Q: What surface does this nanobody cover on its target, the head vertex assembly chaperone of an unclassified Ishigurovirus?

Target: MNAAELVKQIDINQKEREKDLPTLSKTLYDQIVKEMLDMEVTSHMVESRDVDNFLFDVGPEVTIGRWDFIRQYLIPEFKKNGFDAKCVYESIEITVNKQLEVMFKWNTN

Starting nanobody: QVQLVEYGGGSVQAGGYLRLSCVASGSNFSSFTFGWYRQAPGKERELVASIFVNDYTRYADSVKGRFTISRDNAKNTVYLQMNSLKPEDTAVYYCAAFNFLRGRKDYWGQGTQVTVSS

A: It covers a mostly helical face, where the target's hydrophobic Leu24, Ile32, Phe54 and Val58 lie among the acidic Asp30, Glu35, Asp38 and Asp57. Numbering is sequential along each chain. Every structure and binding effect here is computed, not measured.

Q: What does T33V do in CDR1?

A: It ties with the start by the score and is not kept. Threonine and the similarly sized valine both only graze target Gln31.

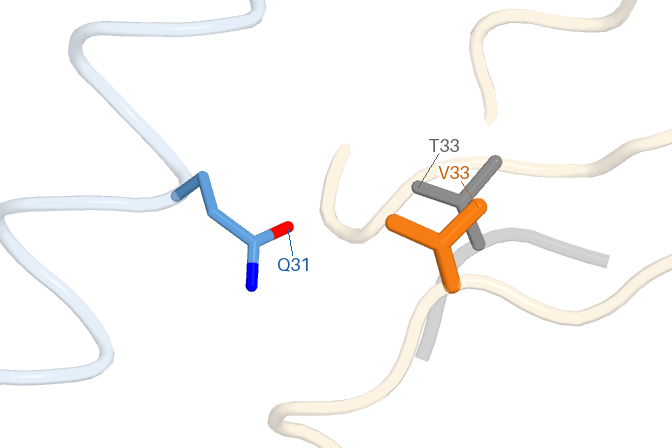
T33V beside target Gln31, with the old side chain gray, the new one orange and target residues blue. These views use one predicted model apiece and draw its polar contacts as dashes; some don't hold up in repeat predictions, and the text doesn't count them.

Q: And N54S/R104N?

A: That variant is inferior. In CDR2, Asn54 hydrogen-bonds to target Thr27 and Asp30, while Arg104 in CDR3 forms a salt bridge with target Asp57. With both replaced, no reliable pose emerges, and neither replacement can be blamed separately.

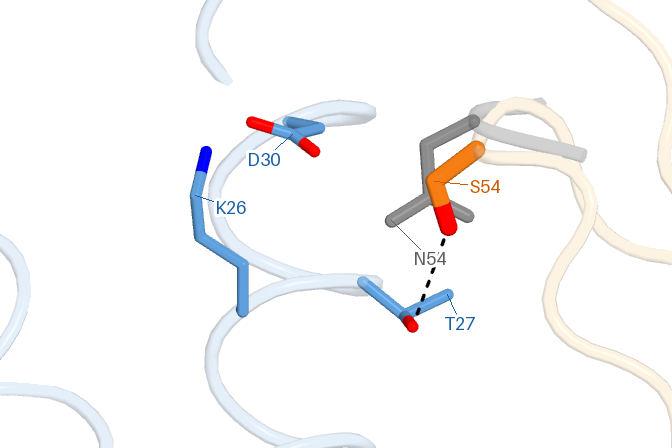
N54S with target Lys26, Thr27 and Asp30.

Q: What about L101D in CDR3?

A: The score is about level, so leucine stays. It rests against target Gln31, Ile32 and Glu35, whereas aspartate pairs with target Arg66 in a different pose. The tie therefore does not show that an acid suits the original site.

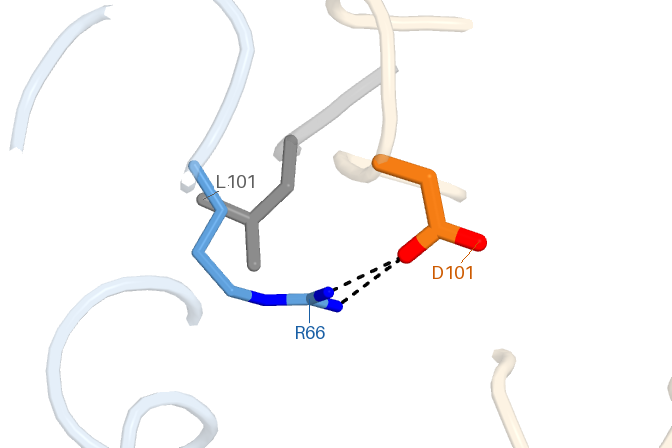
L101D with target Arg66, the old binder laid onto the new pose.

Q: How does F98W fare in that loop?

A: It is superior by the score and becomes the best design so far. Phenylalanine hardly reaches target Asp57, but tryptophan lies against it and hydrogen-bonds to it. The larger ring with its NH donor probably explains the gain.

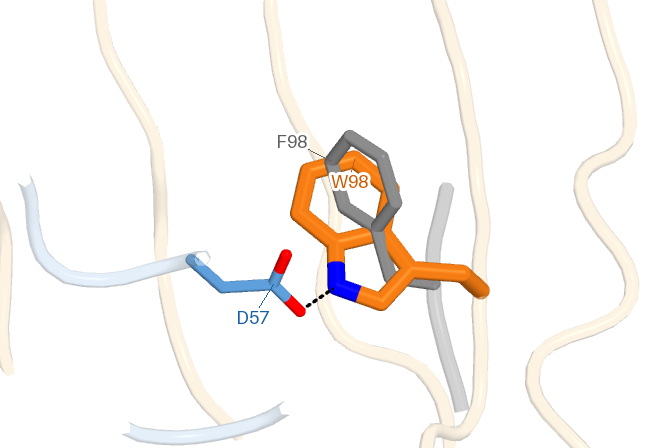
F98W with target Asp57.

Q: What if R104A is added?

A: It makes no real difference and is dropped. Alanine loses the salt bridge to target Asp57 and finds no lasting contact, suggesting that the bridge is dispensable.

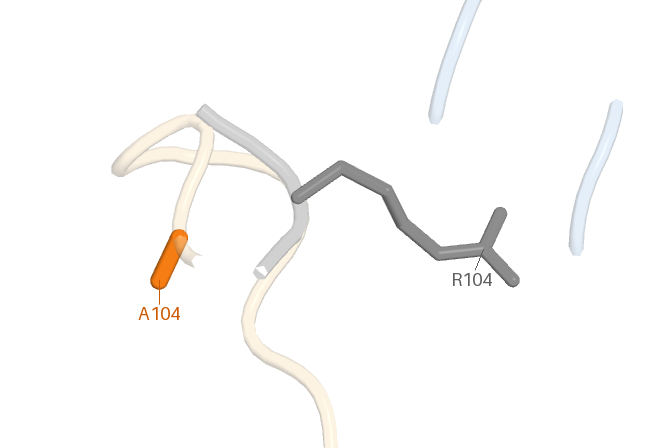
R104A, the old binder laid onto the new pose, with no target residue near enough to draw.

Q: And R104K?

A: This also ties, so arginine remains. Lysine keeps the charge but merely brushes target Asn53 instead of pairing with Asp57.

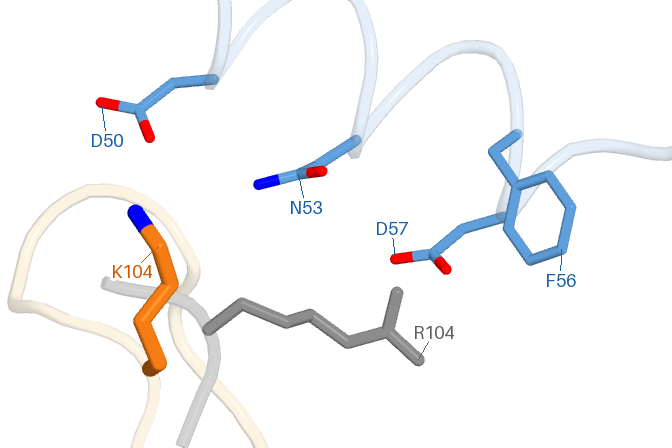
R104K with target Asp50, Asn53, Phe56 and Asp57.

Q: What does N54L do?

A: By the score it is far inferior. Leucine is about asparagine's size but cannot make its side-chain hydrogen bonds to target Thr27 and Asp30, which may be why the pose becomes uncertain.

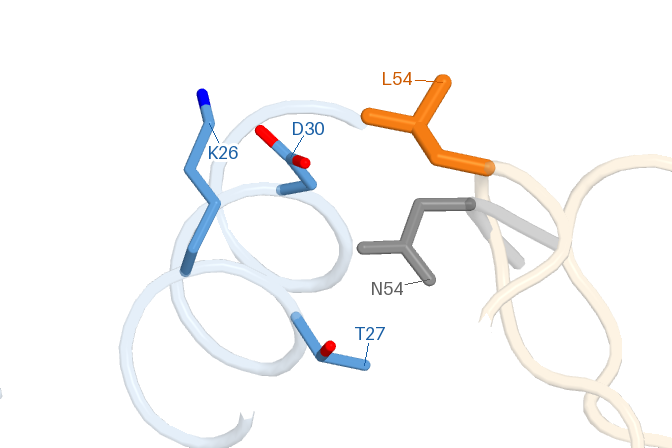
N54L with target Lys26, Thr27 and Asp30.

Q: And S31D/F100Y?

A: The pair is inferior. In CDR1, Ser31 hydrogen-bonds to target Asp38; aspartate instead pairs with target Lys34 but sits near Glu35 and Asp38, which probably repel it. In CDR3, the ring at 100 moves from target Leu28, Gln31 and Phe54 to Asn53, Phe54 and Asp57. This variant alone cannot separate the two effects.

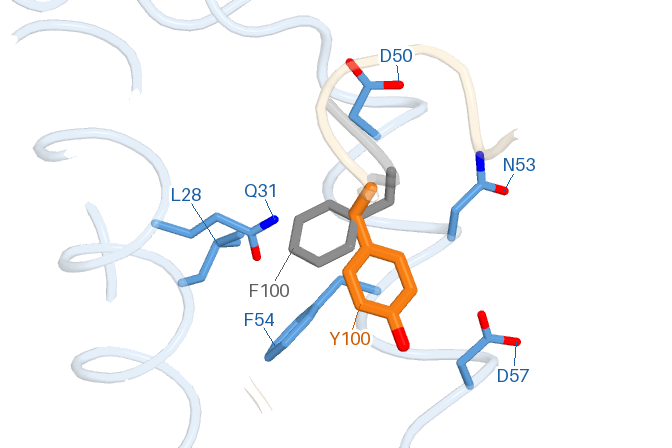
F100Y with target Leu28, Gln31, Asp50, Asn53, Phe54 and Asp57.

Q: What about Y56R in CDR2?

A: It proves far inferior by the score. Tyrosine lies across target Thr23, Leu24 and Thr27, and with arginine the binder cannot be placed reliably. A flexible, charged chain seems a poor substitute for a ring against this helix.

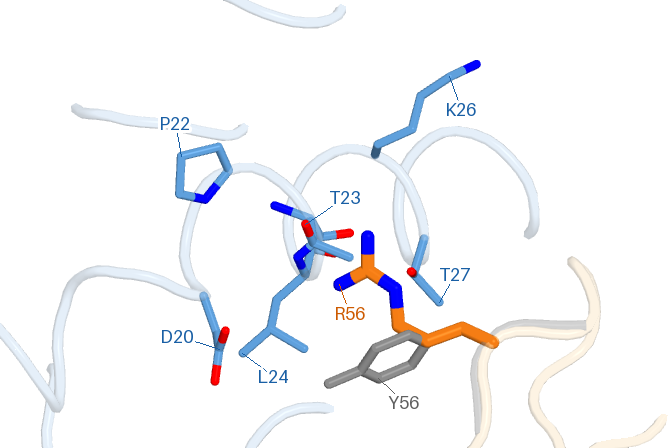
Y56R laid onto the earlier design's pose, with target Asp20, Pro22, Thr23, Leu24, Lys26 and Thr27.

Q: And F100Y by itself?

A: It is superior, and joins F98W in the best design so far. Tyrosine keeps target Phe54, trades Leu28 and Gln31 for Asn53 and Asp57, and hydrogen-bonds to that aspartate. This apparently outweighs the hydrogen bonds that binder Ser31 and Trp98 lose to target Asp38 and Asp57. It also identifies S31D as the liability in the earlier pair.

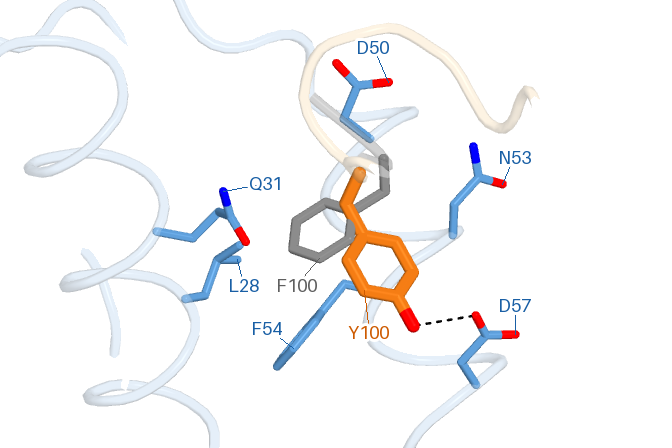
F100Y with target Leu28, Gln31, Asp50, Asn53, Phe54 and Asp57.

Q: What does V53P do in CDR2?

A: The result is far inferior. Valine touches target Gln31 and Lys34, while proline keeps only Gln31. That loss seems too small an explanation, so proline may also strain the loop's backbone.

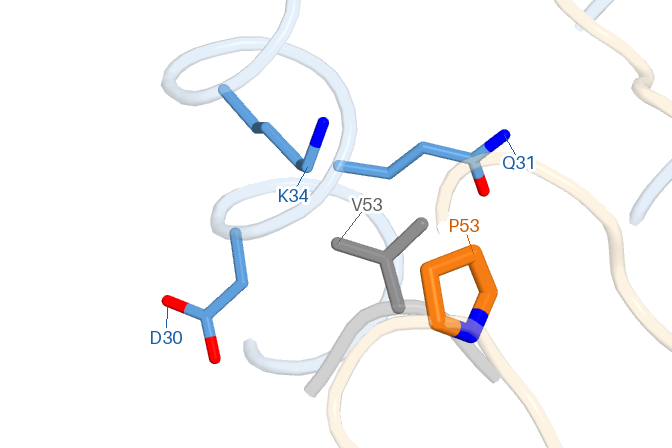
V53P with target Asp30, Gln31 and Lys34.

Q: How does N54R fare?

A: The score rates it far inferior. Arginine could in principle pair with target Asp30, yet no dependable pose appears. Asparagine's compact hydrogen bonding to target Thr27 and Asp30 seems to matter more than opposite charge.

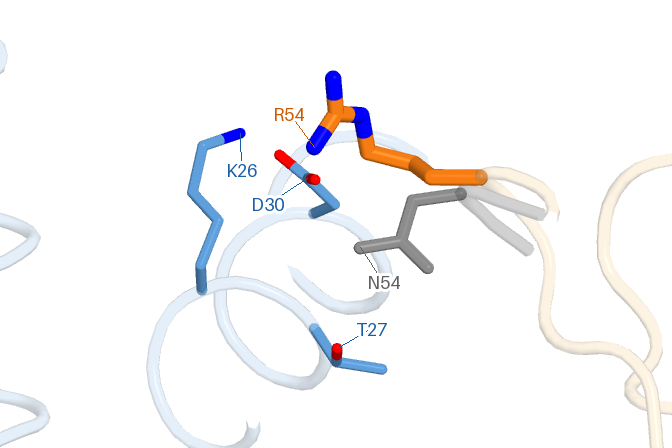
N54R laid onto the earlier design's pose, with target Lys26, Thr27 and Asp30.

Q: And Y100N?

A: It is inferior. Asparagine still touches target Phe54 and hydrogen-bonds to Gln31, but gives up tyrosine's contacts with Asn53 and Asp57. Binder Ser31 and Trp98 regain their lost hydrogen bonds, though Ser31 loses other contacts. The broad ring appears to be worth more.

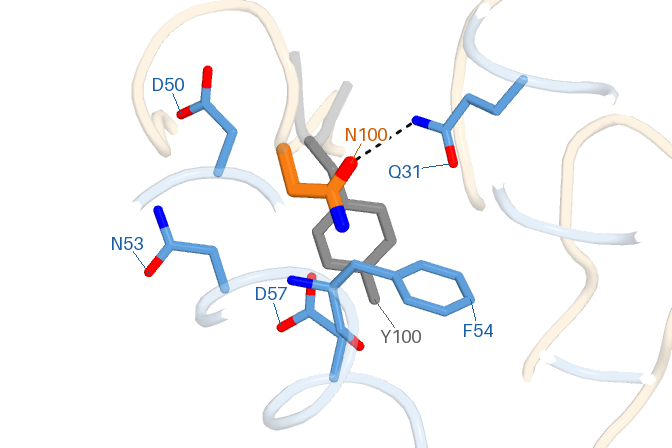
Y100N with target Gln31, Asp50, Asn53, Phe54 and Asp57.

Q: What about T33V/N99K?

A: This variant is superior by the score, and both replacements carry forward. Binder Asn99 only skims target Gln31 and Glu35, whereas lysine lies along Glu35 and forms a salt bridge with Asp38, although binder Arg102 loses its bridge to Glu35. Binder position 33 still just grazes target Gln31. Lysine on this acidic patch is the likelier cause, given T33V's earlier tie, but it is not tested alone.

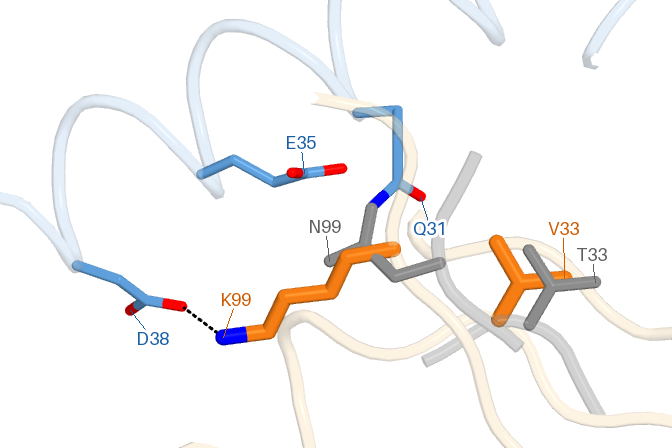
T33V/N99K with target Gln31, Glu35 and Asp38.

Q: And F52R/N54F in CDR2?

A: It is far inferior to the best design so far. Binder Phe52 normally covers target Thr27, Phe54 and Val58, and binder Asn54 hydrogen-bonds to Thr27. The variant has no trustworthy pose; the charge at a hydrophobic patch, the lost amide or both could be responsible.

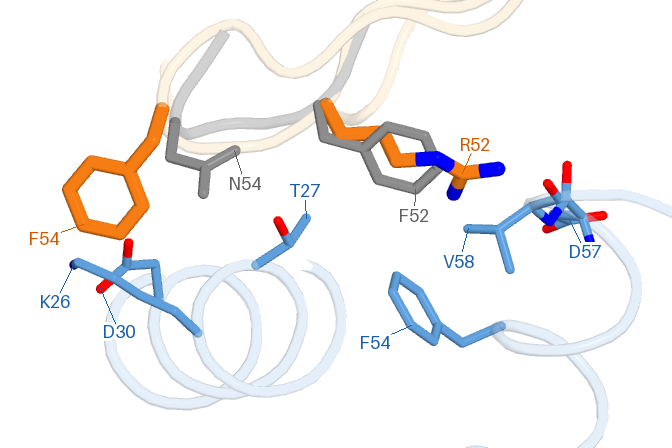
F52R/N54F laid onto the earlier design's pose, with target Lys26, Thr27, Asp30, Phe54, Asp57 and Val58.

Q: What does F52Y do?

A: By the score, it too is far inferior. Tyrosine keeps phenylalanine's contacts and adds target Gln31, while binder Tyr100 stops resting against target Asp57. These small shifts do not explain so large a drop.

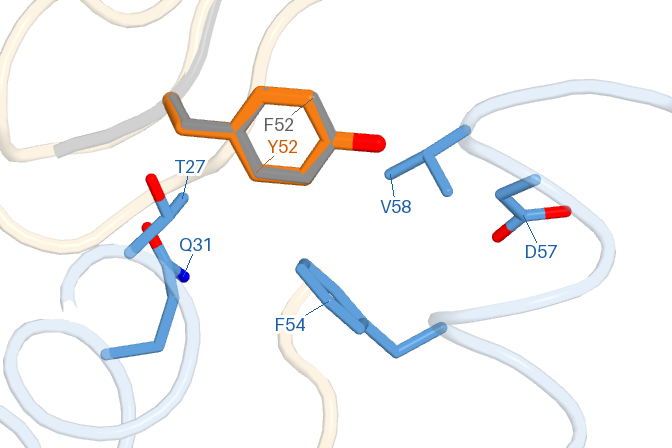
F52Y with target Thr27, Gln31, Phe54, Asp57 and Val58.

Q: And F52Y/G103N?

A: The pair roughly matches the best design so far and is not adopted. Tyrosine covers the same target residues as phenylalanine. In CDR3, Asn103 loses glycine's backbone hydrogen bond to target Asp50, while binder Val33 and Leu101 gain contacts with target Gln31 and Met39, respectively. Why the tyrosine's penalty disappears is unclear.

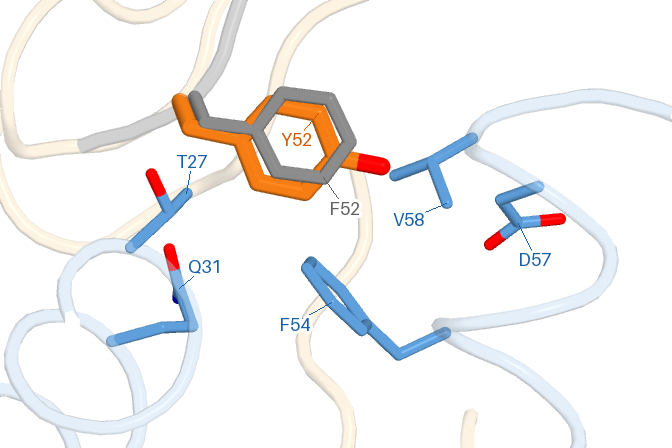
F52Y with target Thr27, Gln31, Phe54, Asp57 and Val58.

Q: What about G103N alone?

A: The score is essentially unchanged, and glycine stays. The backbone bond to target Asp50 gives way to a glancing contact with target Arg49, so that bond seems to contribute little.

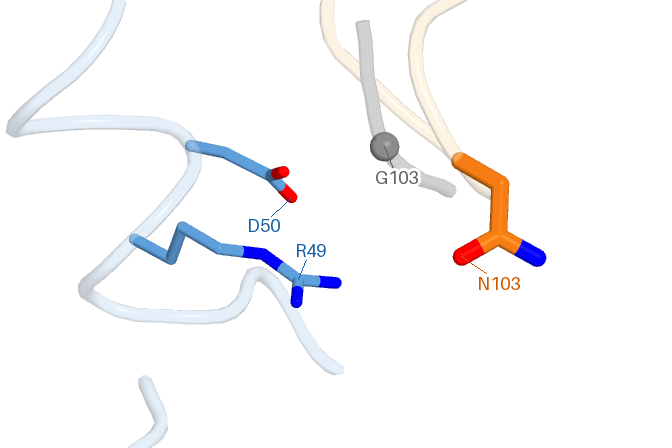
G103N with target Arg49 and Asp50.

Q: And F52Y/R102G?

A: It comes out about even and is not kept. Tyrosine again covers target Thr27, Phe54 and Val58, while glycine swaps arginine's contact with target Met39 for a backbone hydrogen bond to Asp50. Changes in CDR3 may help accommodate the tyrosine, but the contacts do not show how.

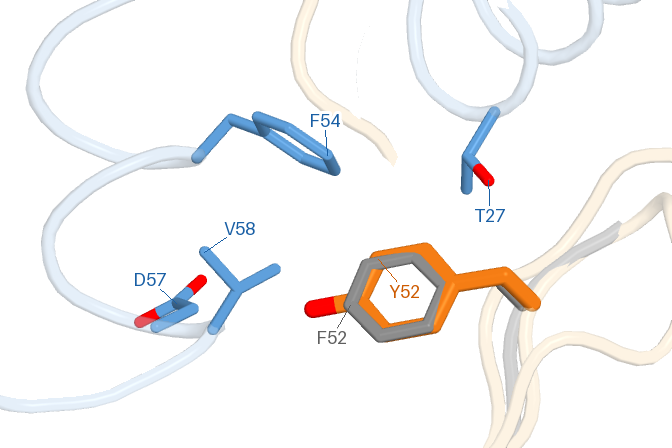
F52Y with target Thr27, Phe54, Asp57 and Val58.

Q: Which design is best overall?

A: T33V/F98W/N99K/F100Y, which is far superior to the start by the score and has a confidently predicted interface.

Its sequence: QVQLVEYGGGSVQAGGYLRLSCVASGSNFSSFVFGWYRQAPGKERELVASIFVNDYTRYADSVKGRFTISRDNAKNTVYLQMNSLKPEDTAVYYCAAWKYLRGRKDYWGQGTQVTVSS

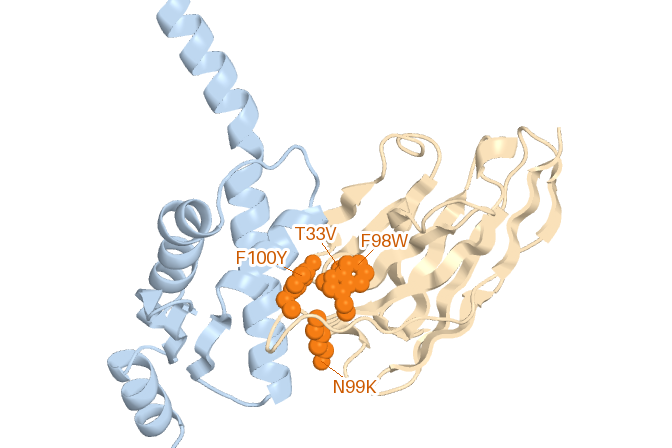
The final complex, target pale blue and binder pale orange, with side chains that differ from the start as orange spheres.

Q: What does this target want from a binder?

A: In CDR3, the predictions favor aromatic hydrogen-bond donors, Trp98 and Tyr100, against target Asp57, and probably a positive Lys99 beside target Glu35 and Asp38. In CDR2 they favor the starting residues: Phe52 on the hydrophobic patch at target Phe54 and Val58, Val53 against target Gln31, the small amide of Asn54 at target Thr27 and Asp30, and the ring of Tyr56 over target Thr23 and Leu24.

They disfavor an acid at binder position 31, proline at 53, leucine or arginine at 54, arginine at 56 and asparagine at 100. Tyrosine at 52 is neutral at best, while binder positions 103 and 104 tolerate the single replacements tried.